# Designing a minibinder for a Streptomyces phage tail assembly protein

The target is a phage tail assembly protein from Streptomyces.

Target sequence: MTFSCADAMAEVENDYKSFELETRAGKSVKLKNLLLLPDAGLKSAMTILGSLDGAKGAGDVSELMPKLRDLLVLVADDTAALKREMADWPVGMAMTVVSAWQEATELGEAQPSEG

Starting design: MFYLGWVLRQLFPIVLRRRGKHEGIMEQARRLIREAIRQVGEARVKREAERVFAEAAREARRKGVSREEIERALREAKREVERAVEEYRREQRQ

Predicted complex (target, then binder):
Amino acid sequence: MTFSCADAMAEVENDYKSFELETRAGKSVKLKNLLLLPDAGLKSAMTILGSLDGAKGAGDVSELMPKLRDLLVLVADDTAALKREMADWPVGMAMTVVSAWQEATELGEAQPSEG
Amino acid sequence: MFYLGWVLRQLFPIVLRRRGKHEGIMEQARRLIREAIRQVGEARVKREAERVFAEAAREARRKGVSREEIERALREAKREVERAVEEYRREQRQ
């Protein structure tokens, strides 16, 4: 009996679905749930998130945008397409997409079951 | 805190699903919670957790989840926050 890593990974990815972003160029970019990142990726995400709180506390919008971009790149499957799309985004666009990503990657409603 | 509400909102559904494959995911959630503790303190994280879990329980009741399952999920979610607090405290002693 062989444990299939591919099957297990597919099951986990089905439970924790990605947010799909269509770029203006027509490319599809998937943004992962933070909880699915490997340890190194999550560590990077925590560093960025801590920096975001610092930038918001200081009211420094110019530092906010690079951190939002870094966060989205960290979770993206097609970083080149995402970077091209984000090149002219104002901060408000980045915040909108991050908010949509967080909402879409929240786990769904609790299942009515005896579990 | 940018992600505190988000990560706390994940805990109740994870424990309600009762899936063993979720232990790795729960570890990642606890790491995010520990970072939140570092940034805003244990007391604020616990207060926010109480608020978030109470809302999740009300939502689950509206959706027909049994009282027993809701009580179990609340206990488990609170236990995970306490584990993150203890892990944070252990890290600070080193």

Every structure and binding effect described here is a computer prediction rather than a measurement.

## 1. Trp6Tyr

Binder Trp6, in helix 1, rests against target Asn33, Leu34, Leu35 and Gln102 and hydrogen-bonds to the Gln102 backbone. Should Trp6Tyr be considered a gain-of-binding variant?

No, it is predicted to lose binding relative to the starting design, and its placement on the target becomes uncertain. Tyrosine is aromatic too, but probably cannot match both the breadth of the indole ring and its hydrogen-bond geometry.

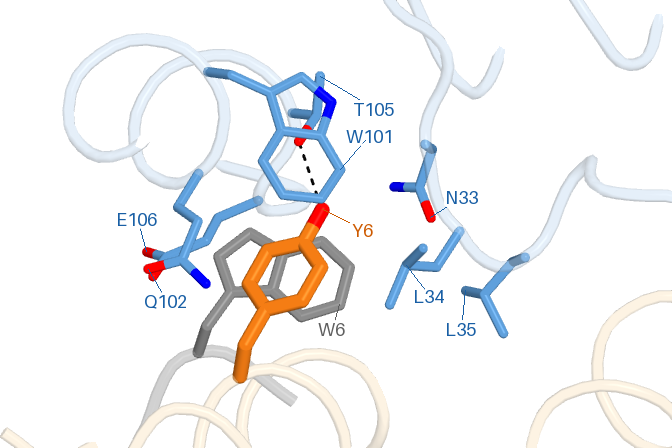
Trp6Tyr near target Asn33, Leu34, Leu35 and Gln102, with the old side chain gray, the new one orange and target residues blue. Dashes in these pictures mark polar contacts in a single prediction; the description keeps to bonds found in a majority of the models.

## 2. Gln28Ala

Binder Gln28, in helix 2, touches target Leu35 and Leu42 and hydrogen-bonds to Asp39 and the Leu37 backbone. Does Gln28Ala improve binding, or is it a liability?

It's a major liability in the prediction, with no reliable binding mode. Alanine suits a helix, but its methyl group can make neither hydrogen bond, which likely removes an anchor.

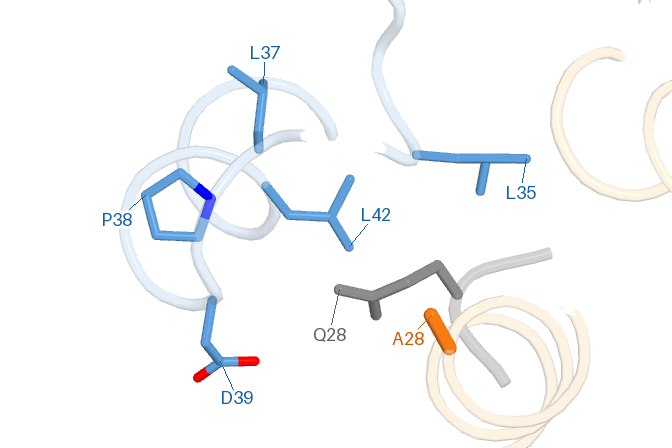
Gln28Ala near target Leu35, Leu37, Asp39 and Leu42.

## 3. Ile14Val

Binder Ile14, in helix 1, leans on target Leu107. Does binding rise after Ile14Val?

No, predicted binding falls sharply, and the complex becomes uncertain. Valine is only one carbon smaller, so lost contact with Leu107 seems an incomplete explanation for so large a drop.

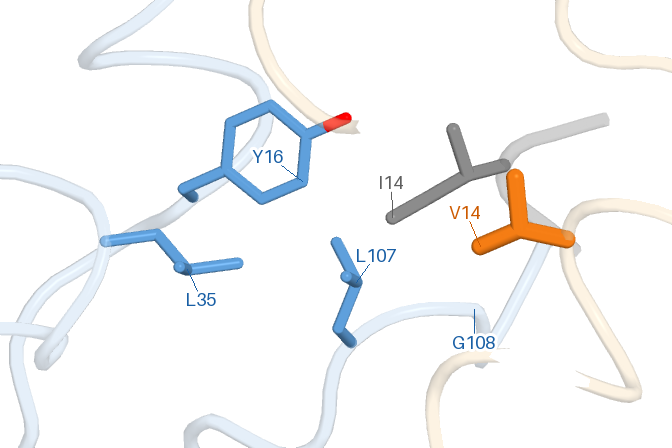
Ile14Val near target Tyr16, Leu35 and Leu107.

## 4. Ile25Arg

Binder Ile25, in helix 2, sits against target Tyr16 and Leu35. Would Ile25Arg count as a gain-of-binding variant?

No, it loses a great deal of predicted binding and has no dependable placement. This largely nonpolar patch probably cannot compensate for stripping water from a strongly polar side chain.

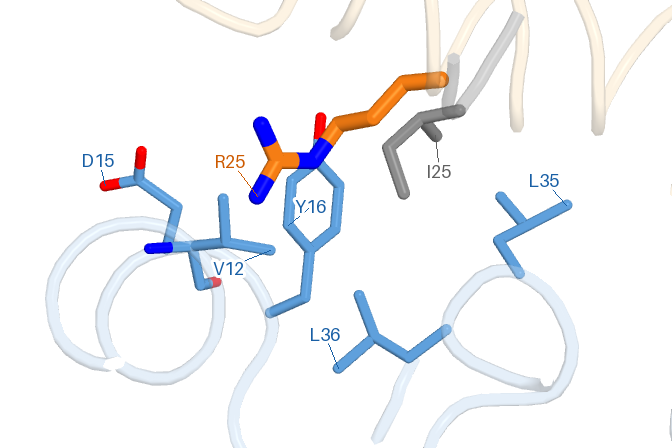
Ile25Arg, with the variant overlaid on the earlier design's pose, near target Val12, Tyr16, Leu35 and Leu36.

## 5. Arg9Met

Binder Arg9, in helix 1, lies along target Glu106 and forms a salt bridge with it. Is Arg9Met an improvement or a liability?

It's predicted to be a serious liability, leaving the binder's position unresolved. Methionine keeps a long, flexible chain but has no charge, so losing the partner for Glu106 is the likely cost.

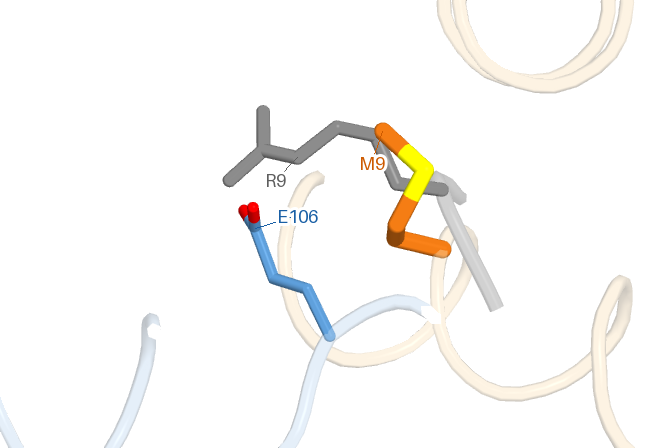
Arg9Met near target Glu106.

## 6. Ala29Glu

Binder Ala29, in helix 2, only grazes target Leu35. Does binding go up with Ala29Glu?

No, computed binding drops steeply, and no convincing complex emerges. Glutamate probably crowds a tight space while putting a charge beside a leucine. The starting design remains the running best.

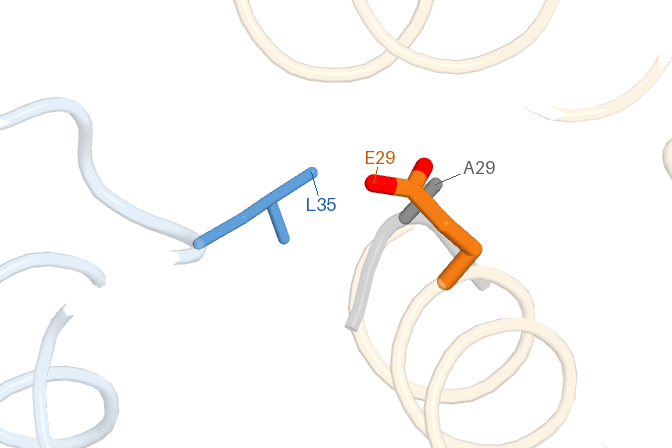
Ala29Glu near target Leu35.

## 7. His22Tyr

Binder His22, in helix 2, rests on target Tyr16 and hydrogen-bonds to it. Should His22Tyr be considered a gain-of-binding variant?

Yes, it gains substantially in predicted binding and becomes the running best. Tyr22 trades target Tyr16 for contacts with Val12, Asp15 and Leu107, including a hydrogen bond to Asp15. Its ring appears well sized to link two distant stretches of the target chain, while its hydroxyl suits an acidic partner.

Changes elsewhere may contribute. Binder Gln10 gains a hydrogen bond to target Asn33, binder Arg17 gains one to the target's Gly108 backbone, and binder Ile25 reaches target Leu36. Meanwhile, binder Arg9 and Gln10 let go of target Glu106, breaking the salt bridge.

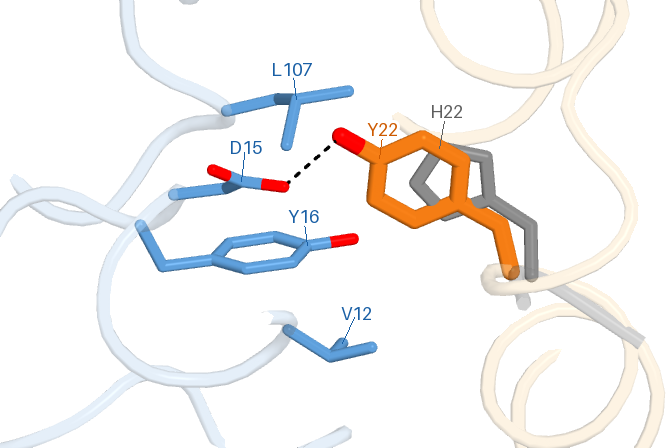
His22Tyr near target Val12, Asp15, Tyr16 and Leu107.

## 8. Met1Leu

Binder Met1, in the N-terminal loop of the running best, just brushes target Asp53. Does Met1Leu help binding or hinder it?

Neither; it's about neutral in the prediction and is not carried forward. Leu1 makes fuller contact with Asp53, but a nonpolar side chain at the chain's end probably has little to gain from a carboxylate.

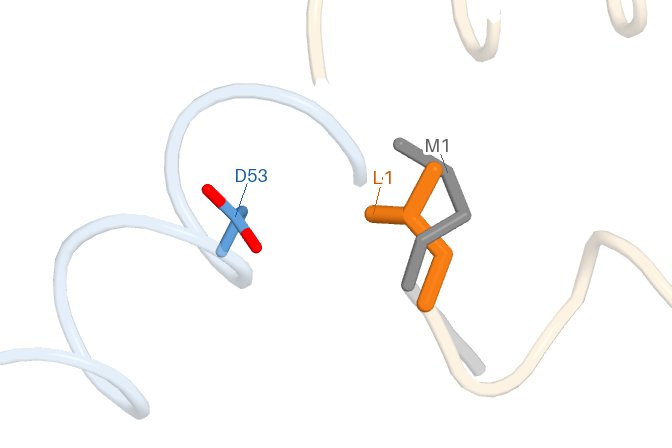
Met1Leu near target Asp53.

## 9. Pro13Arg

Binder Pro13, in helix 1, nestles against target Leu107. Does binding rise after Pro13Arg?

No, it is predicted to fall a long way, with no clear binding mode. Arginine may be too bulky for this contact. Proline also tends to bend a helix, and that shape may help the binder fit.

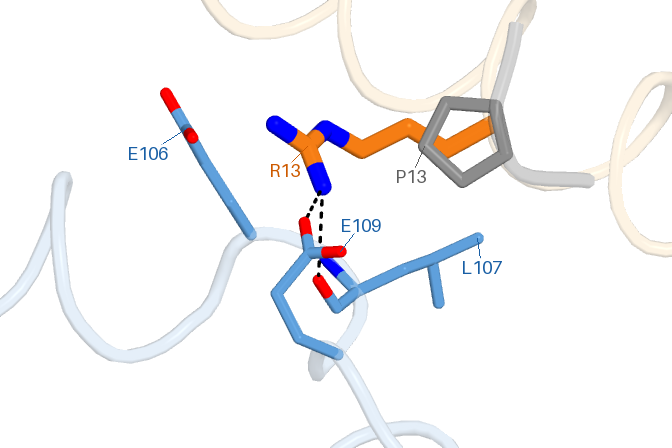
Pro13Arg near target Glu106, Leu107 and Glu109.

## 10. Ile25Gln

In the running best, binder Ile25 contacts target Val12, Tyr16, Leu35 and Leu36. Is Ile25Gln a gain-of-binding variant?

No, it loses heavily in predicted binding, and its placement is unreliable. Glutamine is uncharged and smaller than the arginine tried here earlier, so the shared problem is probably polarity within a hydrophobic patch.

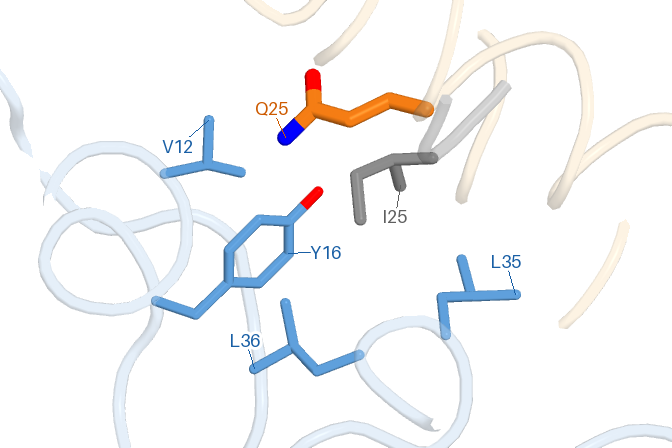
Ile25Gln, with the variant overlaid on the earlier design's pose, near target Val12, Tyr16, Leu35 and Leu36.

## 11. Arg17Thr

Binder Arg17, in helix 1, lies across target Leu107 and hydrogen-bonds to the Gly108 backbone. Does Arg17Thr improve binding, or is it a liability?

It's a severe predicted liability, and the complex is poorly defined. Threonine likely lacks the reach to cover the leucine and meet the backbone beyond it.

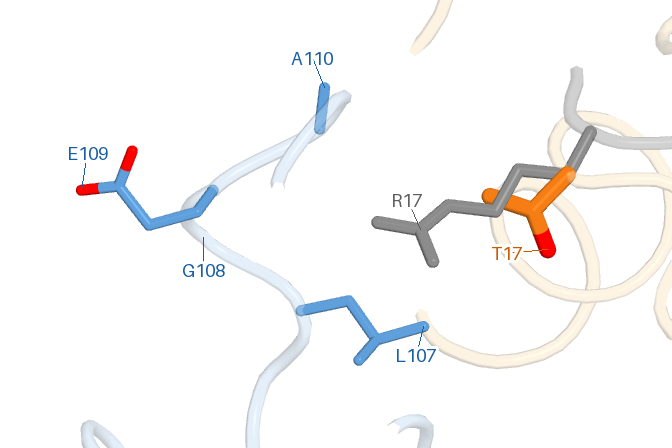
Arg17Thr near target Leu107, Gly108 and Glu109.

## 12. Pro13Phe

Binder Pro13 offers target Leu107 a compact, nonpolar ring. Does binding increase with Pro13Phe?

No, modelled binding falls markedly, without a trustworthy placement. Both a charged and a hydrophobic replacement fare poorly here, which suggests that proline's small size or its effect on the backbone is what matters.

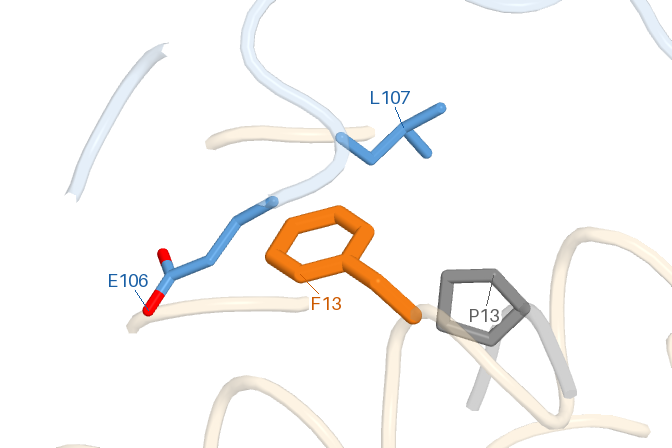
Pro13Phe near target Glu106 and Leu107.

## 13. Trp6Ile

Binder Trp6 spans target Asn33, Leu34, Leu35 and Gln102, with a hydrogen bond to the Gln102 backbone. Should Trp6Ile be considered a gain-of-binding variant?

No, it loses much of its predicted binding, and the binder shifts on the target. Ile6 touches target Trp101 instead, and binder Arg9 now contacts target Gln102 and forms a salt bridge with Glu103. Binder Phe2, Gln10 and Arg17 lose their packing against target Leu49, Leu35 and Leu107, respectively. Together with Trp6Tyr, this suggests that the full indole helps hold helix 1 in register.

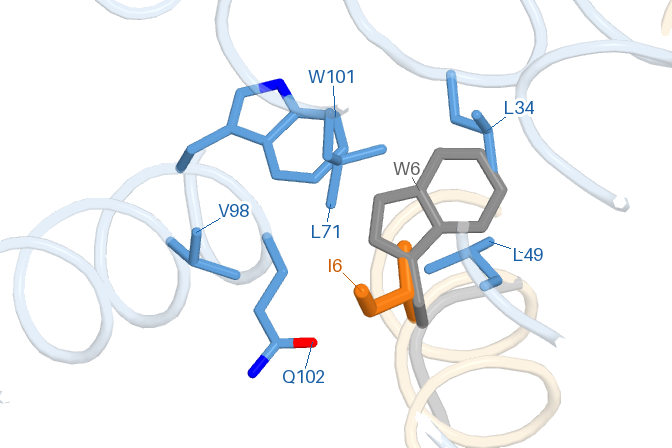
Trp6Ile, with the old binder overlaid on the new pose, near target Leu34, Trp101 and Gln102.

## 14. Arg17Gln

Binder Arg17 meets target Leu107 and donates a hydrogen bond to the Gly108 backbone. Is Arg17Gln a help or a liability?

It's a large liability in the prediction, with the binding mode left in doubt. Glutamine can donate hydrogen bonds but, like threonine, is shorter than arginine and uncharged. Length, charge or both may be needed beside this acidic target loop.

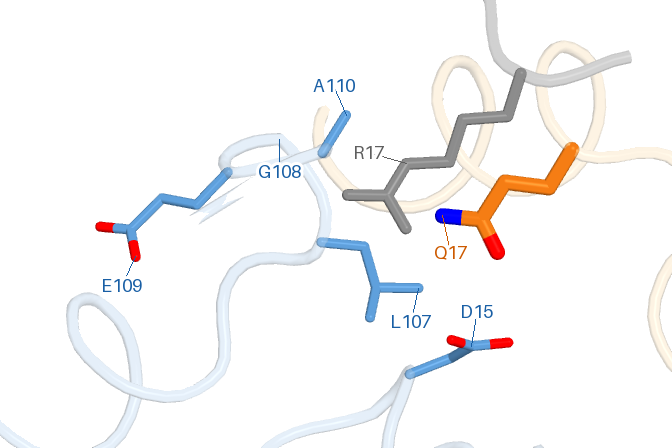
Arg17Gln near target Leu107, Gly108 and Glu109.

## 15. Ile14Val

With Tyr22 in place, binder Ile14 makes only glancing contact with target Tyr16 and Leu107. Does binding rise after Ile14Val in this setting?

No, predicted binding again falls sharply, and the placement is uncertain. Such faint contacts don't explain the result, though isoleucine might support the binder's own fold.

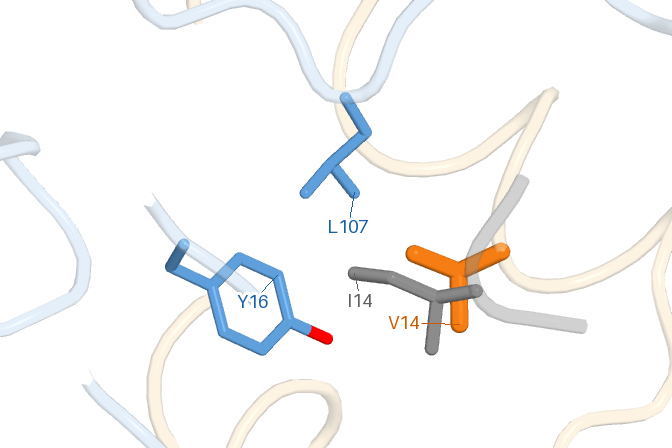
Ile14Val near target Tyr16 and Leu107.

## 16. Tyr3Phe

Binder Tyr3, at the start of helix 1, rests on target Leu49. Would Tyr3Phe count as a gain-of-binding variant?

Yes, it gains predicted binding and, with Tyr22 retained, becomes the running best. Phe3 keeps the Leu49 contact, while binder Phe2 loses its own contact with that leucine and binder Arg31 picks up target Met46. Dropping the hydroxyl may suit the nonpolar surface, although the contacts alone don't settle the reason.

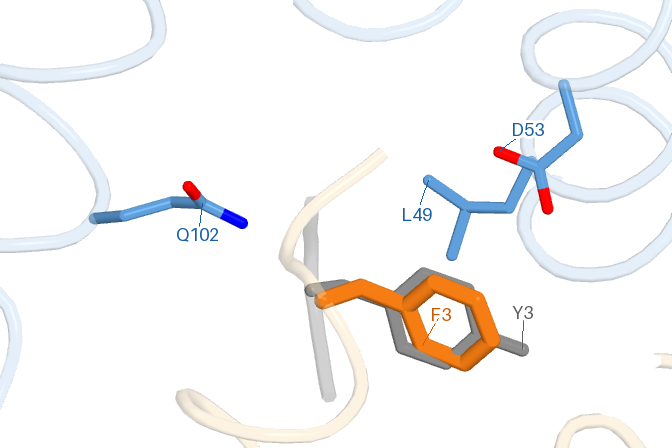
Tyr3Phe near target Leu49, Asp53 and Gln102.

## 17. Tyr22Trp

Binder Tyr22 contacts target Val12, Asp15 and Leu107 and hydrogen-bonds to Asp15. Does Tyr22Trp improve binding, or is it a liability?

It's predicted to be a major liability, yielding no well-defined complex. Tryptophan is wider and lacks the hydroxyl. Since histidine also does less well, the site seems to favor tyrosine's particular shape and hydrogen bond.

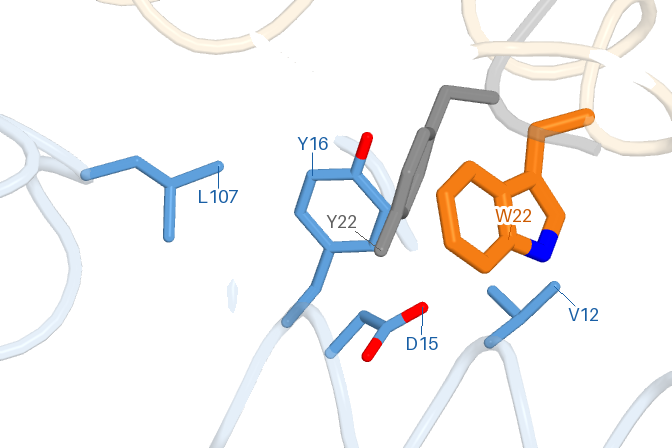
Tyr22Trp near target Val12, Asp15, Tyr16 and Leu107.

## What this target wants from a binder

The best design overall is Tyr3Phe/His22Tyr. It is predicted to bind far better than the starting design, and its interface is modelled with confidence.

Final design: MFFLGWVLRQLFPIVLRRRGKYEGIMEQARRLIREAIRQVGEARVKREAERVFAEAAREARRKGVSREEIERALREAKREVERAVEEYRREQRQ

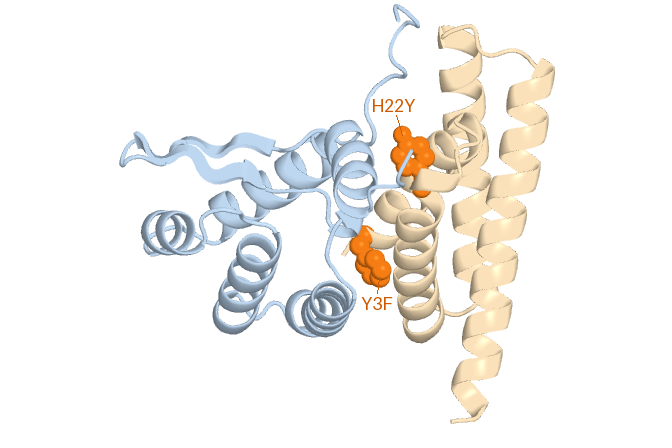
The whole final complex, with the target pale blue, the binder pale orange and the side chains that differ from the start as orange spheres.

On binder helix 1, the predictions favor phenylalanine at 3 against target Leu49, and tryptophan at 6 between target Leu35 and Gln102. They favor compact Pro13 against target Leu107, with the long Arg17 reaching the target's Gly108 backbone. Isoleucine is preferred at 14 despite its slight contact. Binder Arg9 is also worth keeping, and its salt bridge with target Glu106 is present in the final model.

On binder helix 2, they favor tyrosine at 22, hydrogen-bonded to target Asp15, and hydrophobic Ile25 against target Val12, Tyr16, Leu35 and Leu36. Position 28 suits glutamine, which bonds to target Asp39 and the Leu37 backbone, and position 29 suits a small nonpolar residue beside target Leu35.

Other contacts appear in the final model but are untested by mutation. Binder Leu32 covers target Leu42 and Met46. Binder Lys21 forms salt bridges with target Glu11 and Asp15, binder Arg31 with target Asp39, and binder Lys63 with target Glu109.

The predictions argue against smaller side chains at binder positions 6, 14, 17 and 28, bulky ones at 13, and tryptophan at 22. They also disfavor removing the charge at 9, or placing polar or charged groups against the target's hydrophobic patch at binder positions 25 and 29.